The target is a VapC family toxin of a type II toxin-antitoxin system from Aurantimonadaceae; the sequence shown may be one domain of it.

Target sequence: MSECVLDASALLALIFDEPGRDRVARTLPGAMISTINLAEVATRLFDVGIPAETVSQIFTELQLSIVPFDADQAMTAASYREPTRSAGLSLGDRACLAVARHLGVPVLMADRAWSDLAGPLALEIVLIRGV

Starting binder, the first incumbent: SLRSMARLIRAMLRHYRNAKRAGADPRKIEDASGIGRFLLRFFESQIAASTSPDVPQAKRDLVEMRRTYREIAAA

This is the structural model for those sequences.
């Protein structure tokens, strides 16, 4: 139904019941997430105090498509540092964009600061908060 | 499955209850509350989309777990 890559902020909005959650919910099942961004989301859930087995079960029940981060994606993410320097994207953010580039699918994200990157990077970027 | 989803929600409600009873950081309590709301809403959508013979029991589980959530939130 929805072939897209979620950045960490998009998945967190769903799990924590924050604005934008309904847009993210429509991408399930089968929304994609890099193992890098999955680690970021898991970290936030561990910070809440949720046991690891429960965190894993949440990801299983959402039926996410987990995309292993590989060397080709790493090179793409590295190449994105200069074009995204002024937007301040982290390595995790660039990993998300790299996955989307390699799979040819849109990225869902919460941060409007990324919206101007779609043209320069030849990516489709969808904001989950409809402002 | 509907059964595994119900077990997950009960585990999360136990975490939420324990955090409130222990007087955890208010931010962690609010985060646990949000996860609870998410899982209950997600479970309802899975029930609505399911043709499993577990649907009647899952509907009863949802009613019970929503009541439990409200009791924890009000405590």
């Amino acid at each position: 139904m929805s072939e897209c890559v979620l950045d960490a902020s998009a998945l967190l909005a769903l799990i924590f019941d924050e604005p934008g959650r309904d847009r993210v919910a429509r991408t399930l099942p089968g929304a994609m997430i890099s193992t890098i961004n999955l680690a970021e989301v898991a970290t936030r859930l561990f910070d809440v105090g949720i046991p690891a087995e429960t965190v894993s079960q949440i990801f299983t029940e959402l039926q996410l498509s987990i995309v292993p981060f590989d060397a080709d994606q790493a090179m793409t993410a590295a190449s994105y540092r200069e074009p995204t320097r002024s937007a301040g994207l982290s390595l995790g953010d660039r990993a998300c964009l790299a996955v989307a580039r390699h799979l040819g699918v849109p990225v869902l994200m919460a941060d409007r600061a990324w919206s101007d990157l779609a043209g320069p990077l030849a990516l489709e970027i969808v904001l989950i908060r409809g402002v | 499955s509907l059964r595994s989803m119900a077990r997950l929600i009960r585990a999360m409600l136990r975490h939420y209850r324990n955090a409130k009873r222990a007087g955890a950081d208010p931010r962690k309590i609010e985060d646990a509350s949000g996860i609870g709301r998410f899982l209950l809403r997600f479970f309802e959508s899975q029930i609505a989309a399911s043709t499993s013979p577990d649907v009647p029991q899952a509907k009863r589980d949802l009613v019970e777990m929503r009541r439990t959530y409200r009791e924890i939130a009000a405590a």

The structures and the outcomes described here were all computed, not measured, so every statement about binding is a prediction drawn from a model.

Trial 1 was I35F. In the incumbent, the binder's I35, on its second helix, packed against I15 and F16 of the target. The substitution brought a large predicted loss, and the incumbent was kept. F35 still lay against I15 and F16 and also reached I50 and I58, while the binder's L8 gained T54 but lost E61. More contact did not mean better predicted binding here; the likely reason is that the larger aromatic ring fitted this site poorly.

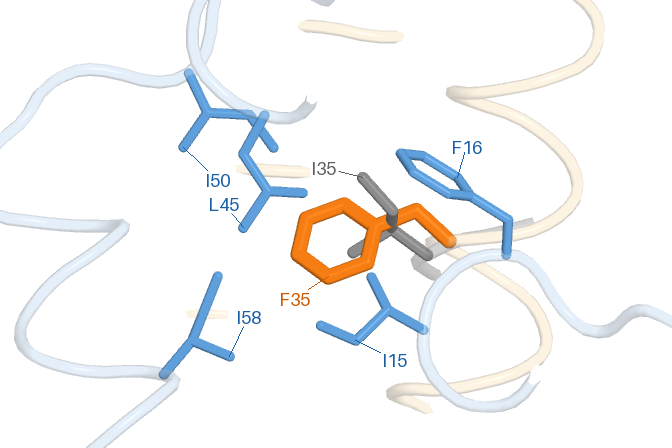
Close-up of I35F, with the old side chain gray, the new one orange and the target's residues, including I15, F16, I50 and I58, blue. In every panel, a dashed line is a polar contact in that particular model; the text goes by what most predictions agree on, which may be fewer bonds.

Trial 2 was M5R. M5, on the binder's first helix, had packed against the target's E61. The variant ranked far lower than the incumbent, which stayed in place. R5 kept its contact with E61 and added a salt bridge to it, but L8 lost its own packing on E61 and I35 lost its packing on I15. Opposite charges attract, yet the new pair was apparently not worth the hydrophobic contact that went missing around it.

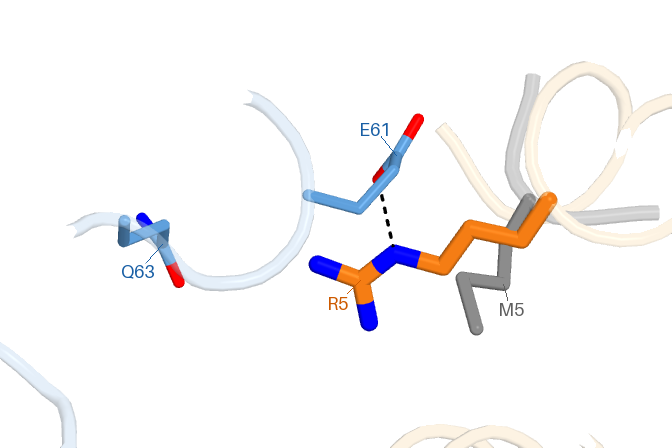
Close-up of M5R, with the target's E61 and Q63.

Trial 3 was S4Y. S4, near the start of the first helix, had made a hydrogen bond to the target's E61. With tyrosine there, predicted affinity fell steeply, and the substitution was not carried forward. Y4 came only marginally near E53, T54 and Q57, and the bond to E61 was gone. L8 gave up I58 and E61 for T54, F42 lost L62, and I35 picked up I50. Tyrosine is much bulkier than serine, and its size probably disturbed the neighboring contacts.

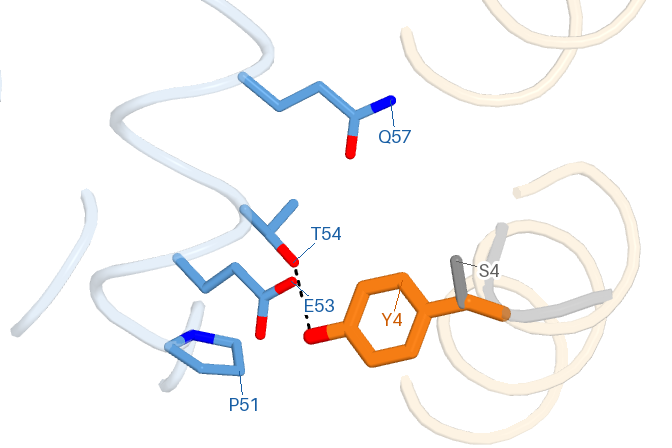
Close-up of S4Y, with the target's P51, E53, T54 and Q57.

Trial 4 was H15Y. H15, farther along the first helix, had packed on G49 in a loop of the target. The variant ranked level with the incumbent, which therefore stayed as it was. Y15 spread over V48, G49 and I50, and its side chain made a hydrogen bond to the backbone of V48. The contacts alone would suggest an improvement, and they do not explain why none was predicted.

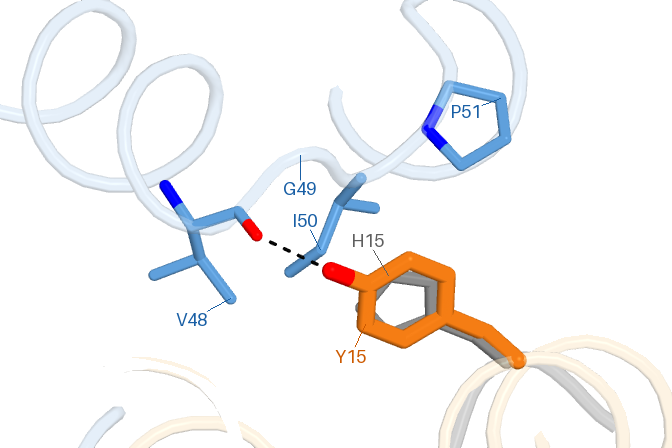
Close-up of H15Y, with the target's V48, G49, I50 and P51.

Trial 5 was M12T. M12, on the first helix, had packed on the target's I50. This variant was predicted to bind much more weakly, and methionine was retained. T12 had only a glancing approach to T54 and no longer covered I50, although I35 moved into contact with that residue. Threonine is shorter and more polar than methionine, so it probably could not replace the lost hydrophobic contact.

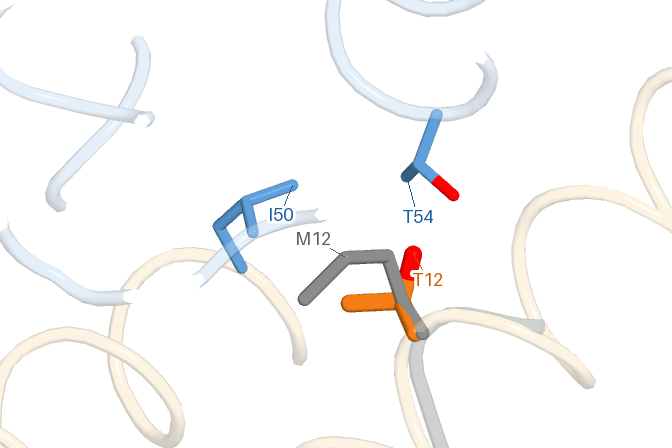
Close-up of M12T, with the target's I50 and T54.

Trial 6 was I35Q, a second substitution at the residue that packed on I15 and F16. A large predicted loss followed, and I35 remained. The model did not place Q35 reliably, so no new contacts can be described for it. A plausible reason for the loss is that glutamine's polar amide is a poor match for the hydrophobic side chains of I15 and F16.

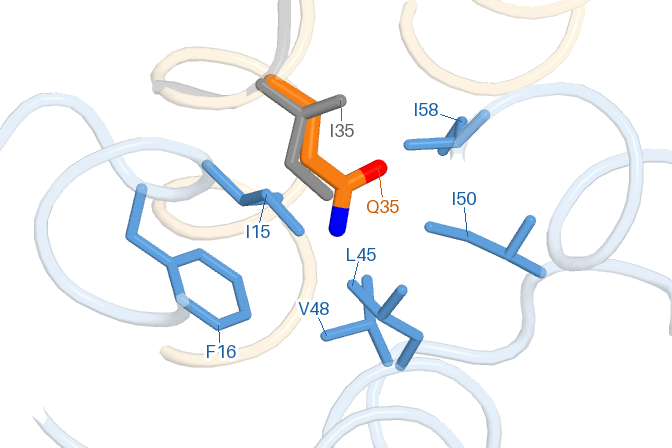
Close-up of I35Q, with target residues including I15, F16, V48 and I50.

Trial 7 was M12R, again replacing the methionine that packed on I50. Predicted affinity dropped sharply, leaving the incumbent unchanged. R12 still touched I50, and its side chain gained a hydrogen bond to the backbone of V48, but the whole binder shifted. S4 lost its hydrogen bond to E61, M5 lost its packing there, and L8 traded Q57 for P51 and T54. The binder's D31 also came close to the target's E18, which carries the same charge. The long, charged side chain was probably hard to accommodate without moving the binder.

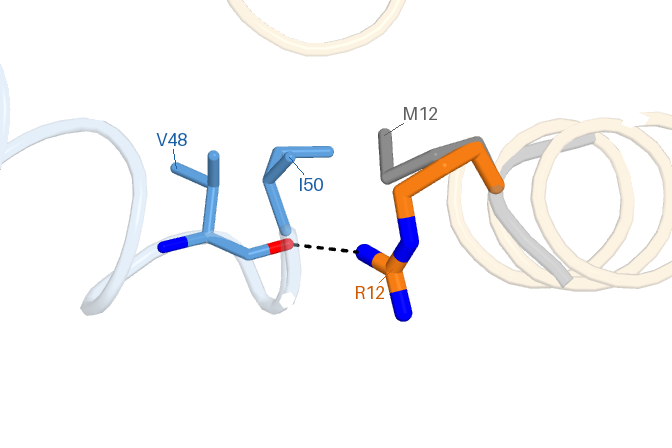
Close-up of M12R, with the target's V48 and I50.

Trial 8 was M12W, a third replacement for the same methionine. It too ranked far below the incumbent and was set aside. W12 kept the packing on I50. Elsewhere, the backbone of S1 formed a hydrogen bond to E61, while L8 gained T54 and lost E61. Since contact with I50 survived, its loss cannot be the explanation; tryptophan's bulk may simply have been too much for the space.

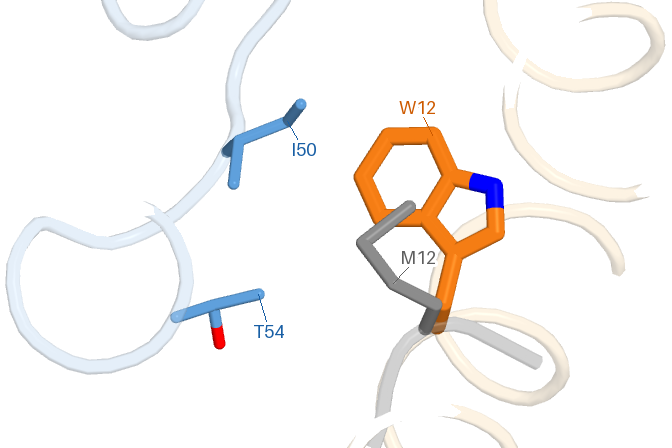
Close-up of M12W, with the target's I50 and T54.

Trial 9 was F38W. F38, on the second helix, had packed on L14, I15 and L62, a hydrophobic group on the target. The variant was predicted to bind far more weakly, so phenylalanine stayed. W38 held all three of those contacts and added I58. As nothing listed was lost, the contacts do not account for the result, though the larger ring system may have been a strain to fit.

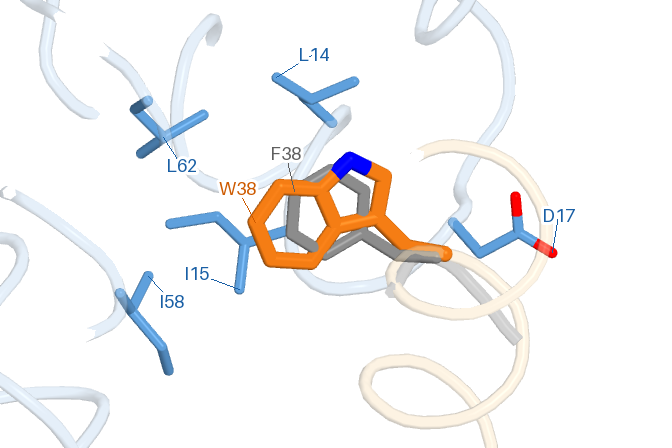
Close-up of F38W, with the target's L14, I15, D17, I58 and L62.

Trial 10 was H15F, at the position where histidine had packed on G49. The result was a clear predicted gain, and the design carrying F15 became the new incumbent. F15 packed on V48, G49 and I50, the same three residues that tyrosine had reached, but without tyrosine's hydrogen bond. The wholly hydrophobic ring probably suited V48 and I50 better than histidine did, and the comparison with tyrosine suggests that a hydroxyl group was no help here.

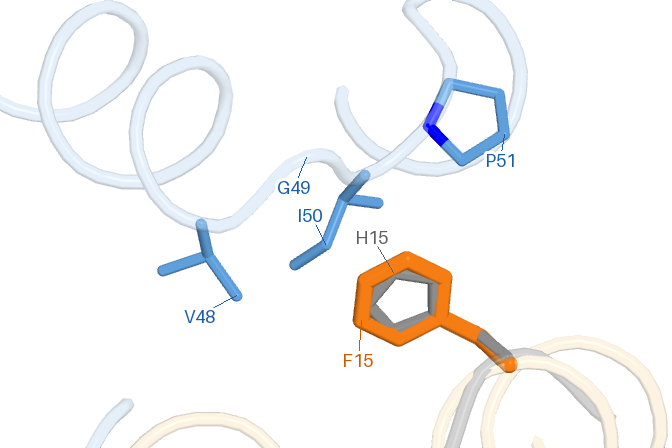
Close-up of H15F, with the target's V48, G49, I50 and P51.

Trial 11 was A19S, made on the design with F15. A19, toward the end of the first helix, had no steady contact with the target. The variant and the incumbent were predicted to bind about equally well, and alanine was kept. S19 had no steady contact either. A small change at a position away from the target would be expected to matter little.

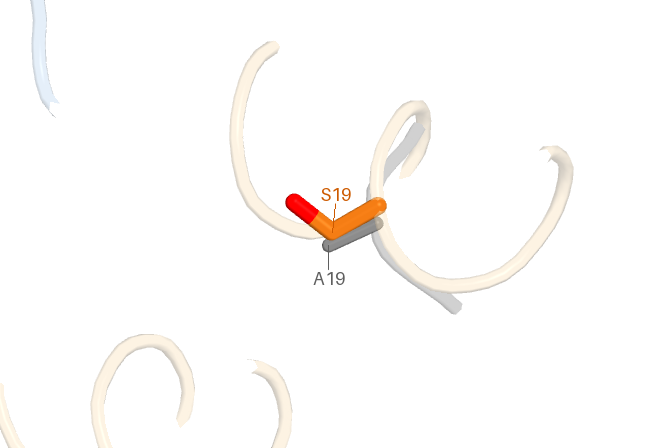
Close-up of A19S, with no target residue near enough to be drawn.

Trial 12 was I35T, once more at the isoleucine packed against I15 and F16. The variant ranked far lower, and I35 was retained. T35 bonded to the backbone of I15 through both its own backbone and its side chain, but the packing on I15 and F16 was no longer present. L8 gained T54, and D31 came near the like-charged E18. The hydrogen bonds evidently did not make up for the rest, probably because threonine offers less hydrophobic surface than isoleucine.

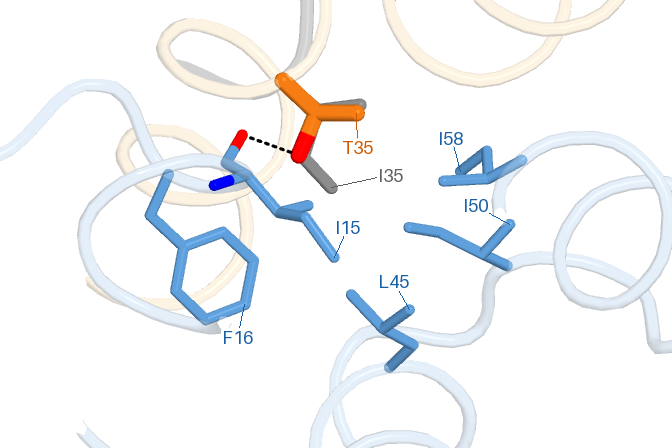
Close-up of I35T, with target residues including I15, F16, I50 and I58.

Trial 13 was D31E. D31, on the second helix, had packed on F16 and V48. Predicted affinity was essentially unchanged, so aspartate stayed. E31 kept both contacts, and its longer side chain formed a salt bridge with the target's R44. The charges are complementary, but the added pairing brought no predicted benefit, perhaps because it was exposed to water.

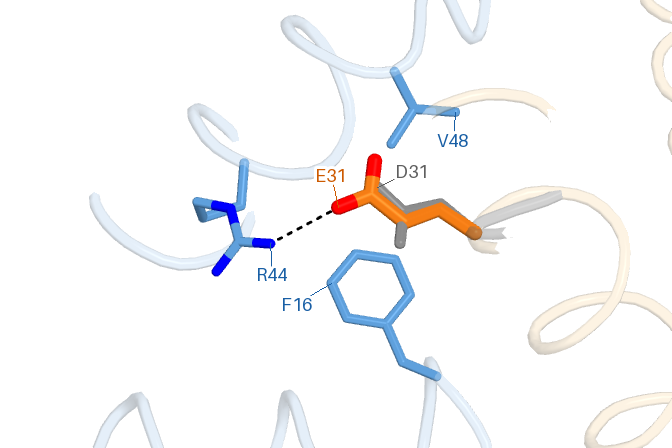
Close-up of D31E, with the target's F16, R44 and V48.

Trial 14 was F38M, at the phenylalanine that packed on L14, I15 and L62. It neither gained nor lost appreciably in the ranking, and F38 was kept. M38 stayed on L14 and I15 but left L62, and the binder's F42 lost its packing on E61. Methionine is also hydrophobic, which may be why it could stand in for phenylalanine despite the smaller set of contacts.

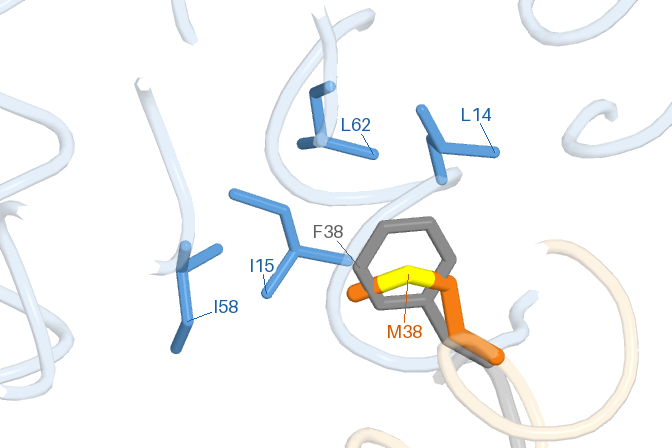
Close-up of F38M, with the target's L14, I15, I58 and L62.

Trial 15 was G34S. G34, on the second helix, had come only marginally near I15, F16 and D17. The variant was predicted to bind more tightly, by a clear margin, and S34 joined F15 in a new incumbent. S34 packed on F16, while R37 lost its packing on D17 and F42 lost its packing on E61. Glycine has no side chain to offer, so the small added one probably helped by meeting F16.

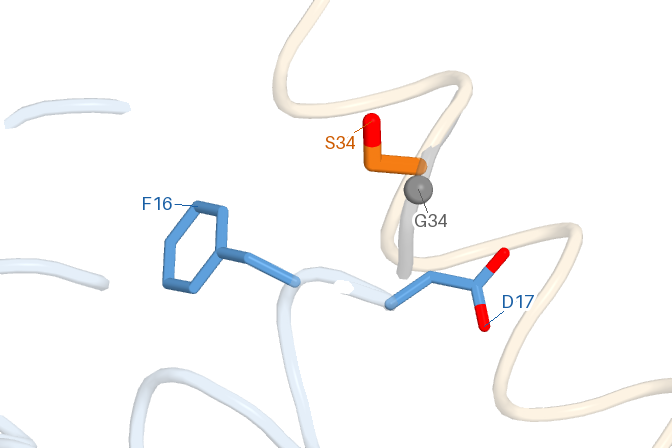
Close-up of G34S, with the target's F16 and D17.

Trial 16 was R37H, made on the design with F15 and S34. R37, on the second helix, had formed a salt bridge with the target's D17. The two designs ranked about the same, and arginine was retained. H37 replaced the salt bridge with a hydrogen bond to D17. Keeping a polar link to the aspartate may have been enough to hold predicted affinity steady.

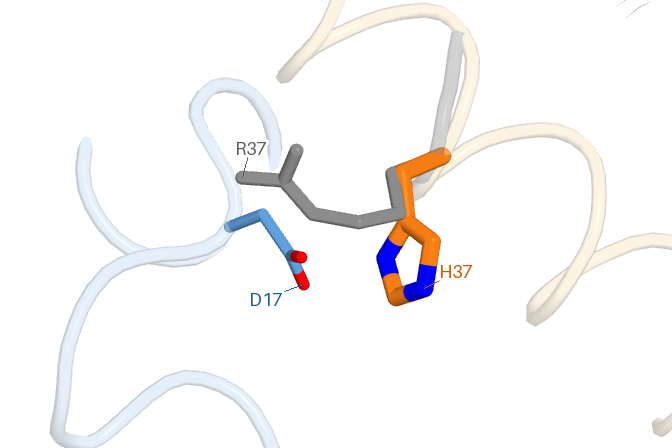
Close-up of R37H, with the target's D17.

The overall best design was therefore the starting binder with H15F and G34S, and it ranked far higher than the start.

Final binder: SLRSMARLIRAMLRFYRNAKRAGADPRKIEDASSIGRFLLRFFESQIAASTSPDVPQAKRDLVEMRRTYREIAAA

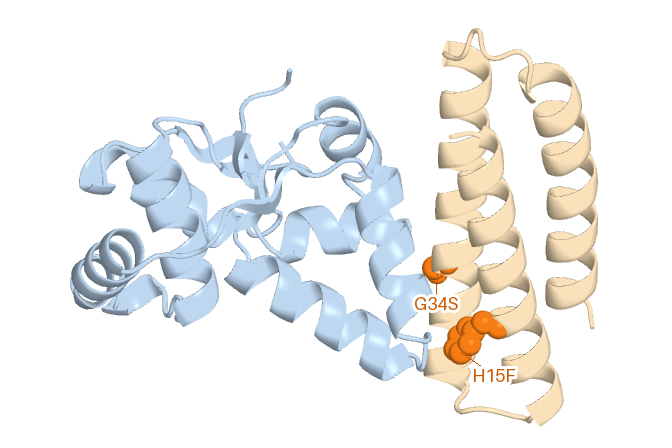
The whole final complex, with the target pale blue, the binder pale orange and the side chains that differ from the start, F15 and S34, as orange spheres.

What the predictions favor for this target is a two-helix surface that is mostly hydrophobic, closely fitted and polar only in places. On the second helix, position 35 calls for isoleucine against I15 and F16; phenylalanine, glutamine and threonine all brought large predicted losses. Position 38, over L14 and I15, accepts phenylalanine or methionine but not tryptophan. Position 34 favors a small serine over glycine. On the first helix, position 12 favors methionine near I50, and threonine, arginine and tryptophan all fared badly. Position 15 favors phenylalanine over V48, G49 and I50, ahead of both histidine and tyrosine. Near E61, serine at position 4 and methionine at position 5 are preferred to the tyrosine and arginine tried there. D17 wants a polar partner at position 37, where arginine and histidine did equally well, and position 31 tolerates either acidic residue. The predictions warn against oversized side chains in the fitted hydrophobic positions, and against counting on a new hydrogen bond or salt bridge to pay for lost packing.